# Mutating an antibody Fv against an SSI family serine proteinase inhibitor

The target, an SSI family serine proteinase inhibitor from Actinomycetes: MRLSCPDIHRRHPHAGAACDALTWARGDLDALPGEPHTCTREYDPVTATATGTWRGVPINWRKEFPNACTMDSATGPVFRF

The starting Fv, with heavy (HC) and light (LC) chains each numbered sequentially: VH: QVHLQQSGAELMKPGASVKISCKATGYTLTSRIMEWVKQRPGHGLEWLGEININNGYAHYNEKFKGKATFTTDTSSNTAYMQLSSLTSEDSAVYYCSRHNAKQYEVYWGQGTSVTVSS VL: DIVMTQATPSIPVTPGESVSISCRSNKSLLRSNGINLLYWFLQRPGQSPRLLIFRASNRVSGVPDRFSGSGSGTAFTLRISRVEAADVGIYFCLQLLDPLDTFGAGTKLELK

Predicted complex (target, then binder):
């Protein structure tokens, strides 16, 4: 998936909300506010990756989550695609 | 909560350099980005830039590039800002700050006064 | 660069009065999802700035409801009803839409 802020590619289904979250987190994907919600304790791991730049600074980020629900809770609209 | 403790006031001569520290403590650190802000009387607040304390990547306000240099010590969770070639225009209070992205809060250090006198 | 203008540098006030503080930008701060990236800070005398309002109209936890933010696009207002002595200080607006953060010059609220 490709995202820019502002959204010039029109590929990301939640680009506005994703950009707002990234702006407040100052591009730190570990600091995303997410959309906290309750998840099961099911262990079905997923891995999120991101590469690119934020305001001219390189991003190379990878994180494993116990399941897709916990990833969504932690990252919100950014990985909702 | 996060606490940002800055180093003490500095009285400096023109042409010198000064290094200001900002140490973060607390049980919750939600952002790795430390920001620096300058405040002069009558001039409001100016954003100097930011640094990721884990990887050292910095983004500078172009106006201050070459004047300010950001560094970090990840092991002590401390950010540093060095101001070079000091002039009277560098006399200000300097703040470090850090977003709490999860709760829409901003933590600020107590400020470090730098006075440059002839 | 986005220029933030607070046209009124100082507002004298009597406790119990209501006051409005204005902030304008030279470019719209409204994102396509309806969110304005405009923030209000208070700096009390001798203290560091404190965030009051995020995204133009949302109060930070612990901020009294007599503080309210409004506006959209290029024009924003912070309203303080029933001003108290503890409300004196300098109020700044900040924009986060552009990667170069910019603040307004501030509006000082002071007792008559």
């Amino acid at each position: 998936m490709r995202l820019s802020c502002p959204d010039i590619h029109r590929r990301h289904p939640h680009a506005g909300a994703a950009c707002d979250a990234l702006t407040w987190a100052r591009g730190d994907l570990d600091a995303l506010p997410g959309e906290p919600h309750t998840c099961t304790r099911e262990y079905d791991p997923v891995t999120a990756t991101a590469t690119g730049t934020w305001r001219g600074v390189p991003i190379n980020w990878r994180k494993e989550f116990p399941n897709a629900c916990t990833m969504d809770s932690a990252t919100g609209p950014v990985f909702r695609f | 909560q996060v606490h940002l403790q800055q180093s003490g006031a500095e009285l400096m001569k023109p042409g010198a350099s000064v290094k200001i520290s900002c140490k973060a403590t607390g049980y919750t650190l939600t952002s790795r980005i430390m920001e620096w802000v300058k405040q002069r009387p009558g001039h409001g607040l100016e954003w100097l830039g930011e640094i990721n304390i884990n990887n050292g990547y910095a983004h500078y306000n172009e106006k201050f590039k070459g004047k300010a240099t950001f560094t970090t010590d990840t092991s002590s969770n401390t950010a540093y800002m060095q101001l070079s070639s000091l002039t009277s225009e560098d006399s200000a209070v300097y703040y470090c700050s850090r977003h709490n992205a999860k709760q829409y809060e901003v933590y600020w250090g107590q400020g470090t006064s730098v006075t440059v006198s002839s | 660069d986005i220029v933030m203008t607070q046209a009124t540098p100082s507002i004298p006030v009597t406790p119990g009065e209501s006051v409005s503080i204005s902030c304008r930008s030279n470019k719209s701060l409204l994102r396509s999802n309806g969110i304005n990236l405009l923030y209000w800070f208070l700096q009390r005398p001798g203290q560091s700035p404190r965030l009051l309002i995020f995204r133009a109209s949302n109060r930070v936890s612990g901020v009294p409801d007599r503080f309210s933010g409004s506006g959209s696009g290029t024009a924003f207002t912070l309203r303080i009803s029933r001003v108290e002595a503890a409300d004196v200080g300098i109020y700044f607006c900040l924009q986060l839409l552009d990667p170069l953060d910019t603040f307004g010059a501030g509006t000082k609220l002071e007792l008559k």

All structures and mutation effects described here come from computational prediction, not from measurement.

## Mutant 1: LC N33D

LC Asn33, in CDR-L1, rests against the target's Gly16 and hydrogen bonds to its Asp20. Changing it to aspartate has a negative predicted effect, and the parent sequence stays as it is.

The model cannot place this mutant on the target with confidence. A likely reason is that a hydrogen bond donor has become a negative charge right beside another one, the target's Asp20.

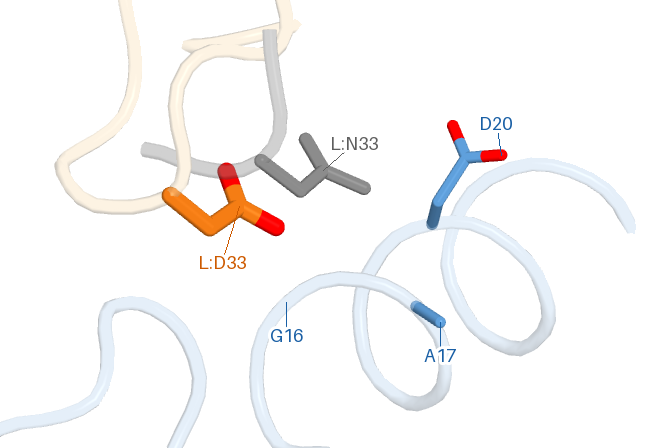
LC N33D near the target's Gly16, Ala17 and Asp20, with the old side chain in gray, the new one in orange and target residues in blue. Each close-up shows one of several predicted models, with close polar atoms joined by dashes; the discussion ignores those that don't recur across predictions.

## Mutant 2: LC R31Y/D98N

LC Arg31, in CDR-L1, touches the target's Gly16 and forms a salt bridge with its Asp20. LC Asp98, in CDR-L3, has no consistent contact. With both mutated, computed binding goes up, and this becomes the parent sequence.

LC Tyr31 lies against the target's Pro6, Gly16 and Cys19, while LC Asn98 hydrogen bonds to the target's Cys5 backbone and to its Arg55. Nearby, LC Tyr39 picks up a hydrogen bond to the target's Asp20, and HC Glu50 gains a salt bridge to its Arg55. The wider footprint may outweigh the lost salt bridge, though the credit cannot be divided between the two mutations.

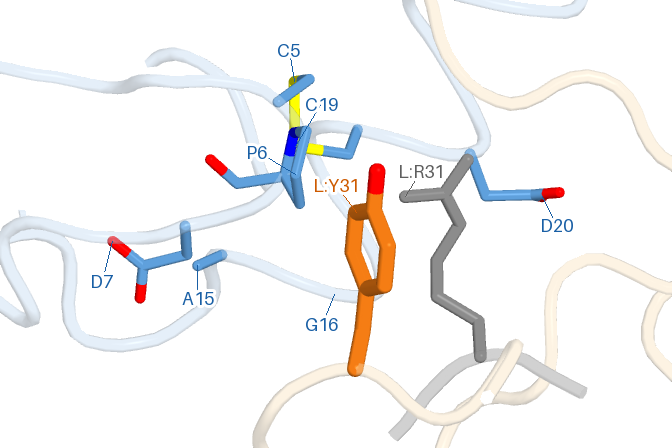
LC R31Y with the target's Cys5, Pro6, Asp7, Ala15, Gly16, Cys19 and Asp20.

## Mutant 3: HC E35H

HC Glu35, in CDR-H1, sits against the target's Arg26 and forms a salt bridge with it. The histidine mutant is a far poorer predicted binder and is dropped.

No reliable pose emerges. The rigid ring may fit badly beside the arginine, and if protonated it would repel it.

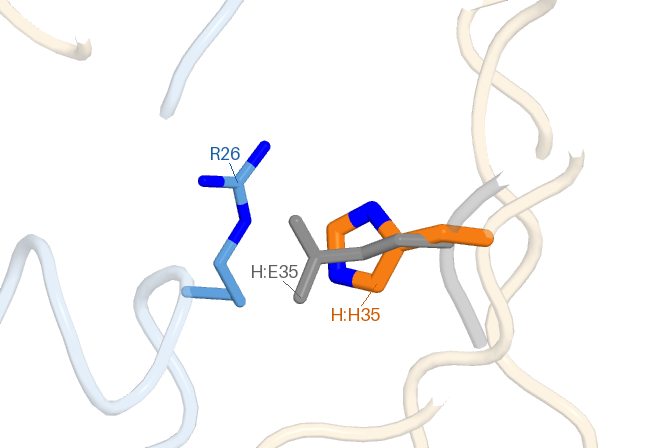
HC E35H beside the target's Arg26.

## Mutant 4: HC A101G

HC Ala101, in CDR-H3, nestles against Trp24 and Ala25 at the end of the target's helix. Computed binding goes down with glycine here, so the alanine stays.

HC Gly101 only grazes the target's Ala31, Leu32 and Pro33. HC Gln103 finds new contacts with the target's Pro33 and Pro36, but HC Lys102 loses its hydrogen bond to the Leu32 backbone. Removing the methyl group probably costs some packing and lets CDR-H3 shift.

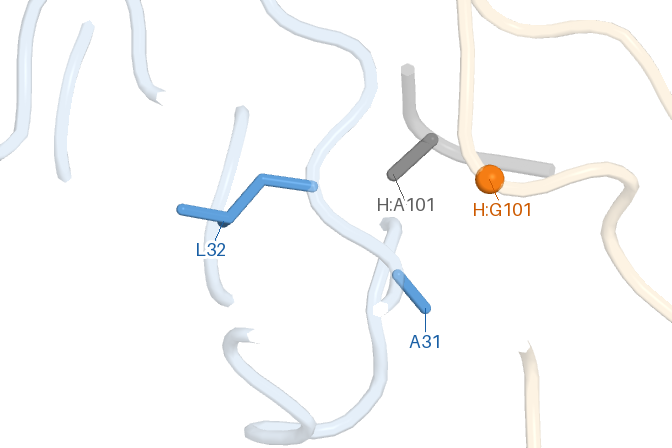
HC A101G near the target's Ala31 and Leu32, with the earlier binder overlaid on the new pose.

## Mutant 5: HC A101M/LC D101Q

This mutant changes HC Ala101, next to the target's Trp24 and Ala25, together with LC Asp101, which forms salt bridges from CDR-L3 to the target's Arg26 and Arg55. The predicted effect is strongly negative, and neither mutation is kept.

The modelled complex is too uncertain to read contacts from. Methionine may be too long for the alanine's space, and glutamine removes a charge shared by two arginines. Either or both could be responsible.

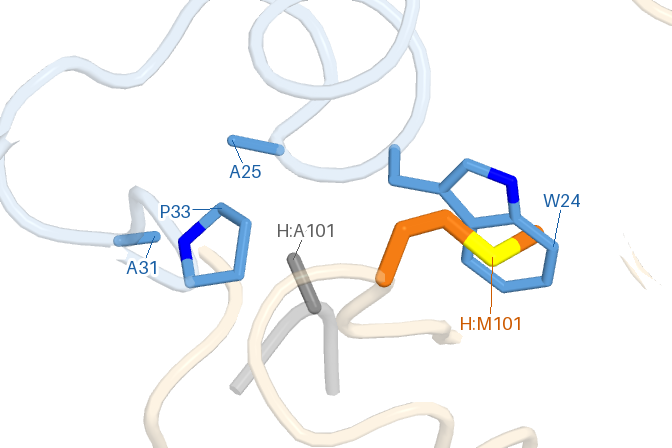
HC A101M near the target's Trp24, Ala25, Ala31 and Pro33, with the mutant overlaid on the parent's pose.

## Mutant 6: HC E50K

HC Glu50, in CDR-H2, also pairs with the target's Arg26 and Arg55. With lysine in its place, computed binding falls sharply, so the parent keeps its glutamate.

The model finds no convincing way to dock the mutant. The charge reversal presumably turns attraction to both arginines into repulsion.

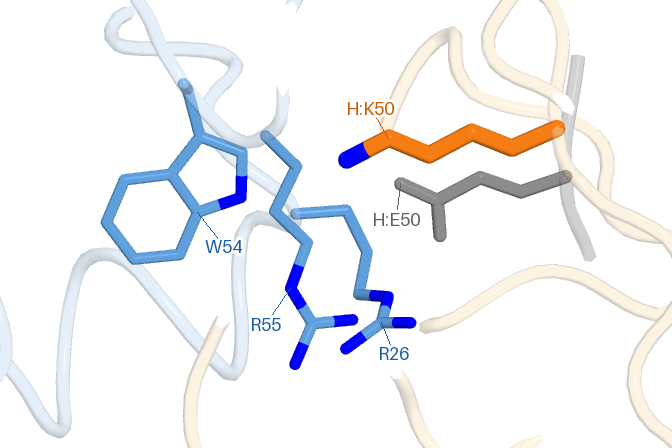
HC E50K with the target's Arg26, Trp54 and Arg55.

## Mutant 7: HC K102E

HC Lys102, in CDR-H3, hydrogen bonds to the backbone of the target's Leu32. Glutamate makes a poorer predicted binder and is not adopted.

HC Glu102 has no lasting contact, and its neighbor HC Ala101 comes away from the target's Trp24 and Ala25. Lysine can donate a hydrogen bond to a backbone carbonyl and glutamate cannot, so the loop may have lost an anchor. The target's nearby Asp30 could also disfavor an acid.

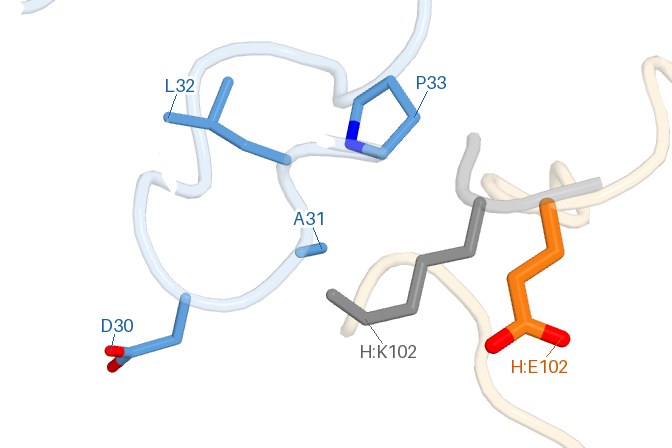
HC K102E beside the target's Asp30, Ala31, Leu32 and Pro33.

## Mutant 8: HC E35N

Here HC Glu35, a salt bridge partner of the target's Arg26, becomes asparagine. Computed binding is essentially unchanged, and the parent sequence stands.

HC Asn35 hydrogen bonds to the same arginine. The charge therefore seems dispensable, perhaps because HC Glu50 and LC Asp101 still supply it. This suggests that histidine's problem in mutant 3 is more than the missing salt bridge, and may be its shape.

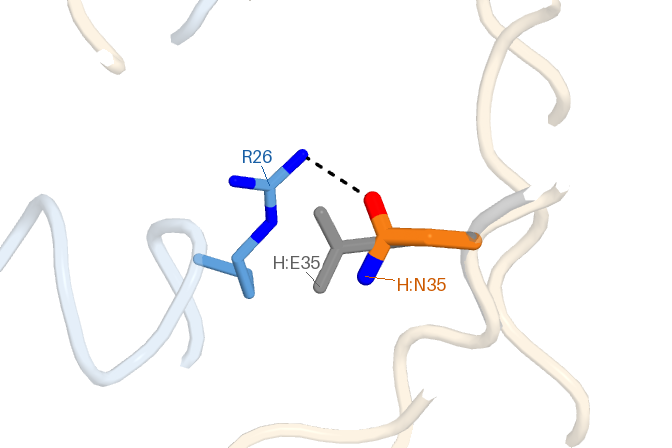
HC E35N beside the target's Arg26.

## Mutant 9: HC S31M/LC N33E

HC Ser31, in CDR-H1, hydrogen bonds to the backbone of the target's Ala25. In the current parent, LC Asn33 does the same with the target's Pro13. Mutating both has a neutral predicted effect, and the pair is not carried forward.

HC Met31 finds no regular partner. LC Glu33 touches and hydrogen bonds to the target's His14, and also bonds to its Gly16 backbone. A loss on one chain may offset a gain on the other, or both changes may matter little.

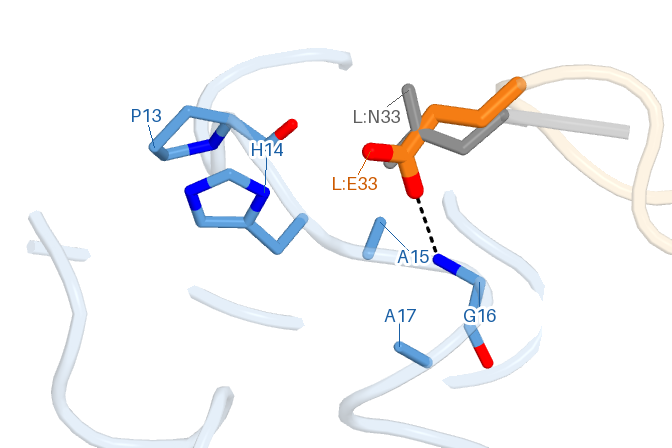
LC N33E with the target's Pro13, His14, Ala15, Gly16 and Ala17.

## Mutant 10: HC Y104E

HC Tyr104, in CDR-H3, lies against the target's Trp24 and Pro33. Glutamate here gives a much poorer predicted binder, and the tyrosine is retained.

The mutant has no well-defined pose. An aromatic ring suits the flat, nonpolar faces of tryptophan and proline. Glutamate likely gives up that packing while bringing a negative charge near the target's Asp20.

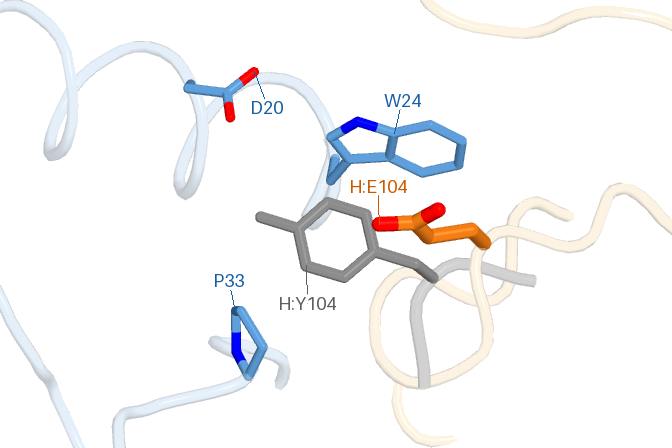
HC Y104E with the target's Asp20, Trp24 and Pro33.

## Mutant 11: LC Y31S

LC Tyr31 covers the target's Pro6, Gly16 and Cys19. Shrinking it to serine leaves computed binding about level, so tyrosine remains in the parent.

LC Ser31 hydrogen bonds to the target's Asp20, and LC Leu96 loses touch with its Thr23. The new bond may make up for the lost packing. Either way, the gain in mutant 2 does not appear to require an aromatic ring here.

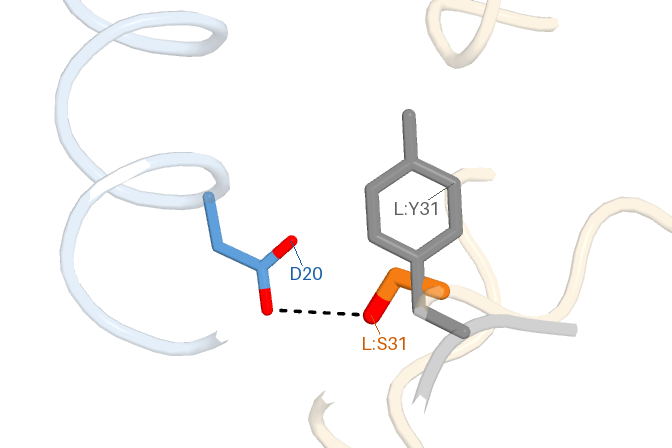
LC Y31S beside the target's Asp20, with the earlier binder overlaid on the new pose.

## Mutant 12: LC N33D

The mutation from mutant 1 now goes into a parent carrying LC R31Y/D98N, where LC Asn33 bonds to the target's Pro13 backbone instead of its Asp20. Computed binding rises substantially, making this the new parent sequence.

LC Asp33 sits against the target's His14 and Gly16 and hydrogen bonds to the backbone of Gly16 and Ala17. These two lie in the first turn of a helix, where free NH groups and the helix dipole favor a short acidic side chain. The earlier mutations seem to have moved LC position 33 away from the target's Asp20, which would explain the opposite outcomes. The longer glutamate in mutant 9 bonds to the backbone only at Gly16, though its companion mutation clouds the comparison.

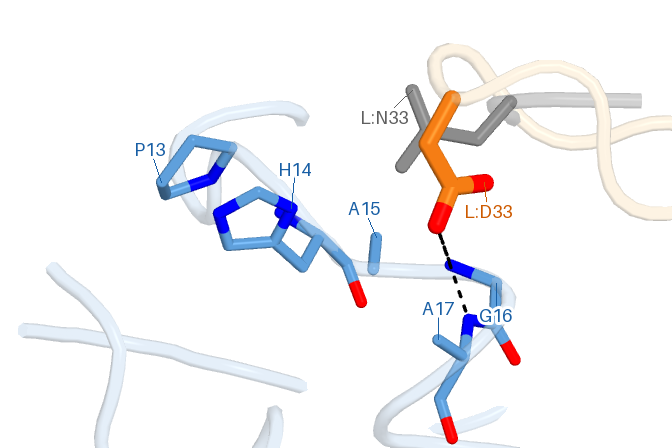
LC N33D with the target's Pro13, His14, Ala15, Gly16 and Ala17.

## Mutant 13: LC Y39R

LC Tyr39, in CDR-L1, hydrogen bonds to the target's Asp20 and touches its Trp24. The predicted effect of arginine is positive, and the mutation joins the parent sequence.

LC Arg39 keeps the contact with the target's Trp24 but shows no salt bridge to Asp20. LC Phe54 now reaches the tryptophan too, and HC Tyr104 and LC Tyr31 regain the target's Pro33 and Pro6, respectively. HC Glu50 loses its salt bridge to the target's Arg55. A cation–π interaction and closer packing around the tryptophan could account for the gain, but the contacts do not settle it.

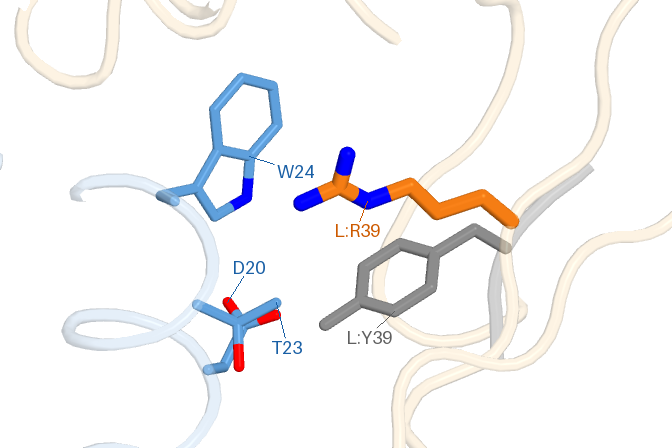
LC Y39R with the target's Asp20, Thr23 and Trp24.

## Mutant 14: HC N100D

HC Asn100, in CDR-H3, only brushes the target's Trp24. Aspartate makes no real difference to computed binding and is left out.

The new residue is just as peripheral, although HC Lys102 adds a contact with the target's Pro33. The added charge is probably too far from the target to matter.

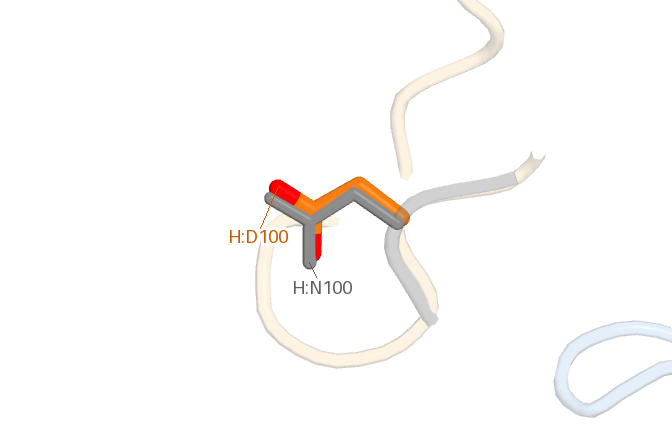
HC N100D, with no target residue close enough to be drawn.

## Mutant 15: HC R32K

HC Arg32, in CDR-H1, makes only glancing contact with the target's Asp28 in this parent. The lysine mutant is about as good a predicted binder, so the arginine stays.

HC Lys32 does form a salt bridge with that aspartate. A charge pair at the edge of an interface competes with water, which may be why it adds so little.

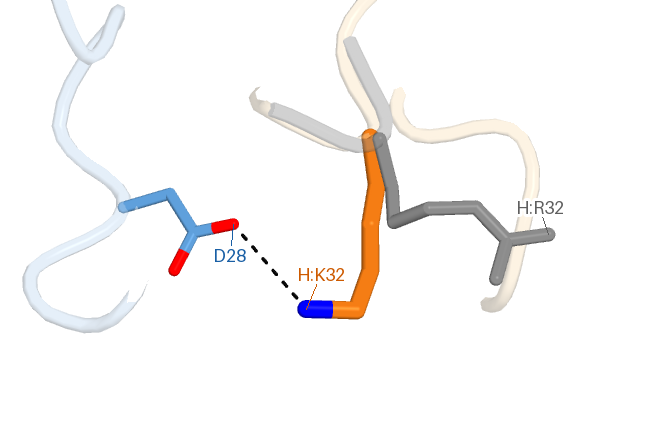
HC R32K beside the target's Asp28.

## What this target wants from a binder

The best design is mutant 13, which carries LC R31Y/N33D/Y39R/D98N on an unchanged HC. It has a confidently modelled interface and is a far better predicted binder than the starting Fv.

Its sequence: VH: QVHLQQSGAELMKPGASVKISCKATGYTLTSRIMEWVKQRPGHGLEWLGEININNGYAHYNEKFKGKATFTTDTSSNTAYMQLSSLTSEDSAVYYCSRHNAKQYEVYWGQGTSVTVSS VL: DIVMTQATPSIPVTPGESVSISCRSNKSLLYSDGINLLRWFLQRPGQSPRLLIFRASNRVSGVPDRFSGSGSGTAFTLRISRVEAADVGIYFCLQLLNPLDTFGAGTKLELK

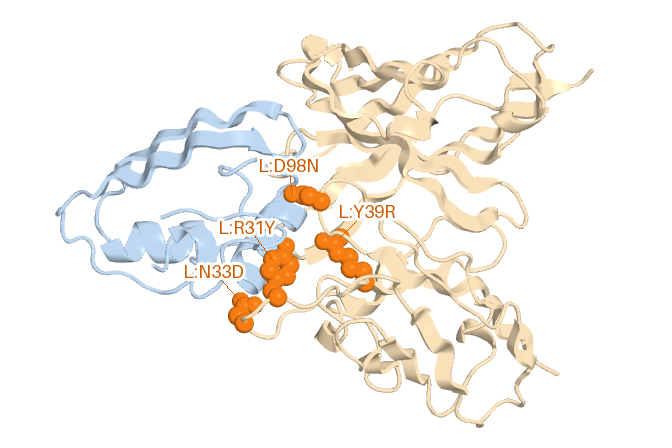
The final complex, with the target in pale blue, the binder in pale orange and the side chains that differ from the start as orange spheres.

The predictions favor enclosing the target's Trp24, here with HC His99, Ala101, Tyr104 and Val106 and LC Arg39, Leu51 and Phe54. In that group, tyrosine does far better than glutamate at HC 104, alanine beats glycine at HC 101, and arginine improves on tyrosine at LC 39. HC Lys102, which bonds to the target's Leu32 backbone, is preferred to an acid.

Facing the target's Arg26 and Arg55, the predictions favor acidic and polar side chains: glutamate at HC 50, glutamate or asparagine at HC 35, and probably aspartate at LC 101. Lysine at HC 50, histidine at HC 35 and the combination HC A101M/LC D101Q are all strongly disfavored.

The largest predicted gain comes from aspartate at LC 33, capping the target's helix at Gly16 and Ala17. It appears with LC R31Y/D98N in place, and an acid there looks best avoided when the position faces the target's Asp20. LC Asn98 reaches the target's Cys5, Trp54 and Arg55, while LC 31 tolerates tyrosine or serine. The changes tried at the margins, HC 32 and HC 100, barely move computed binding.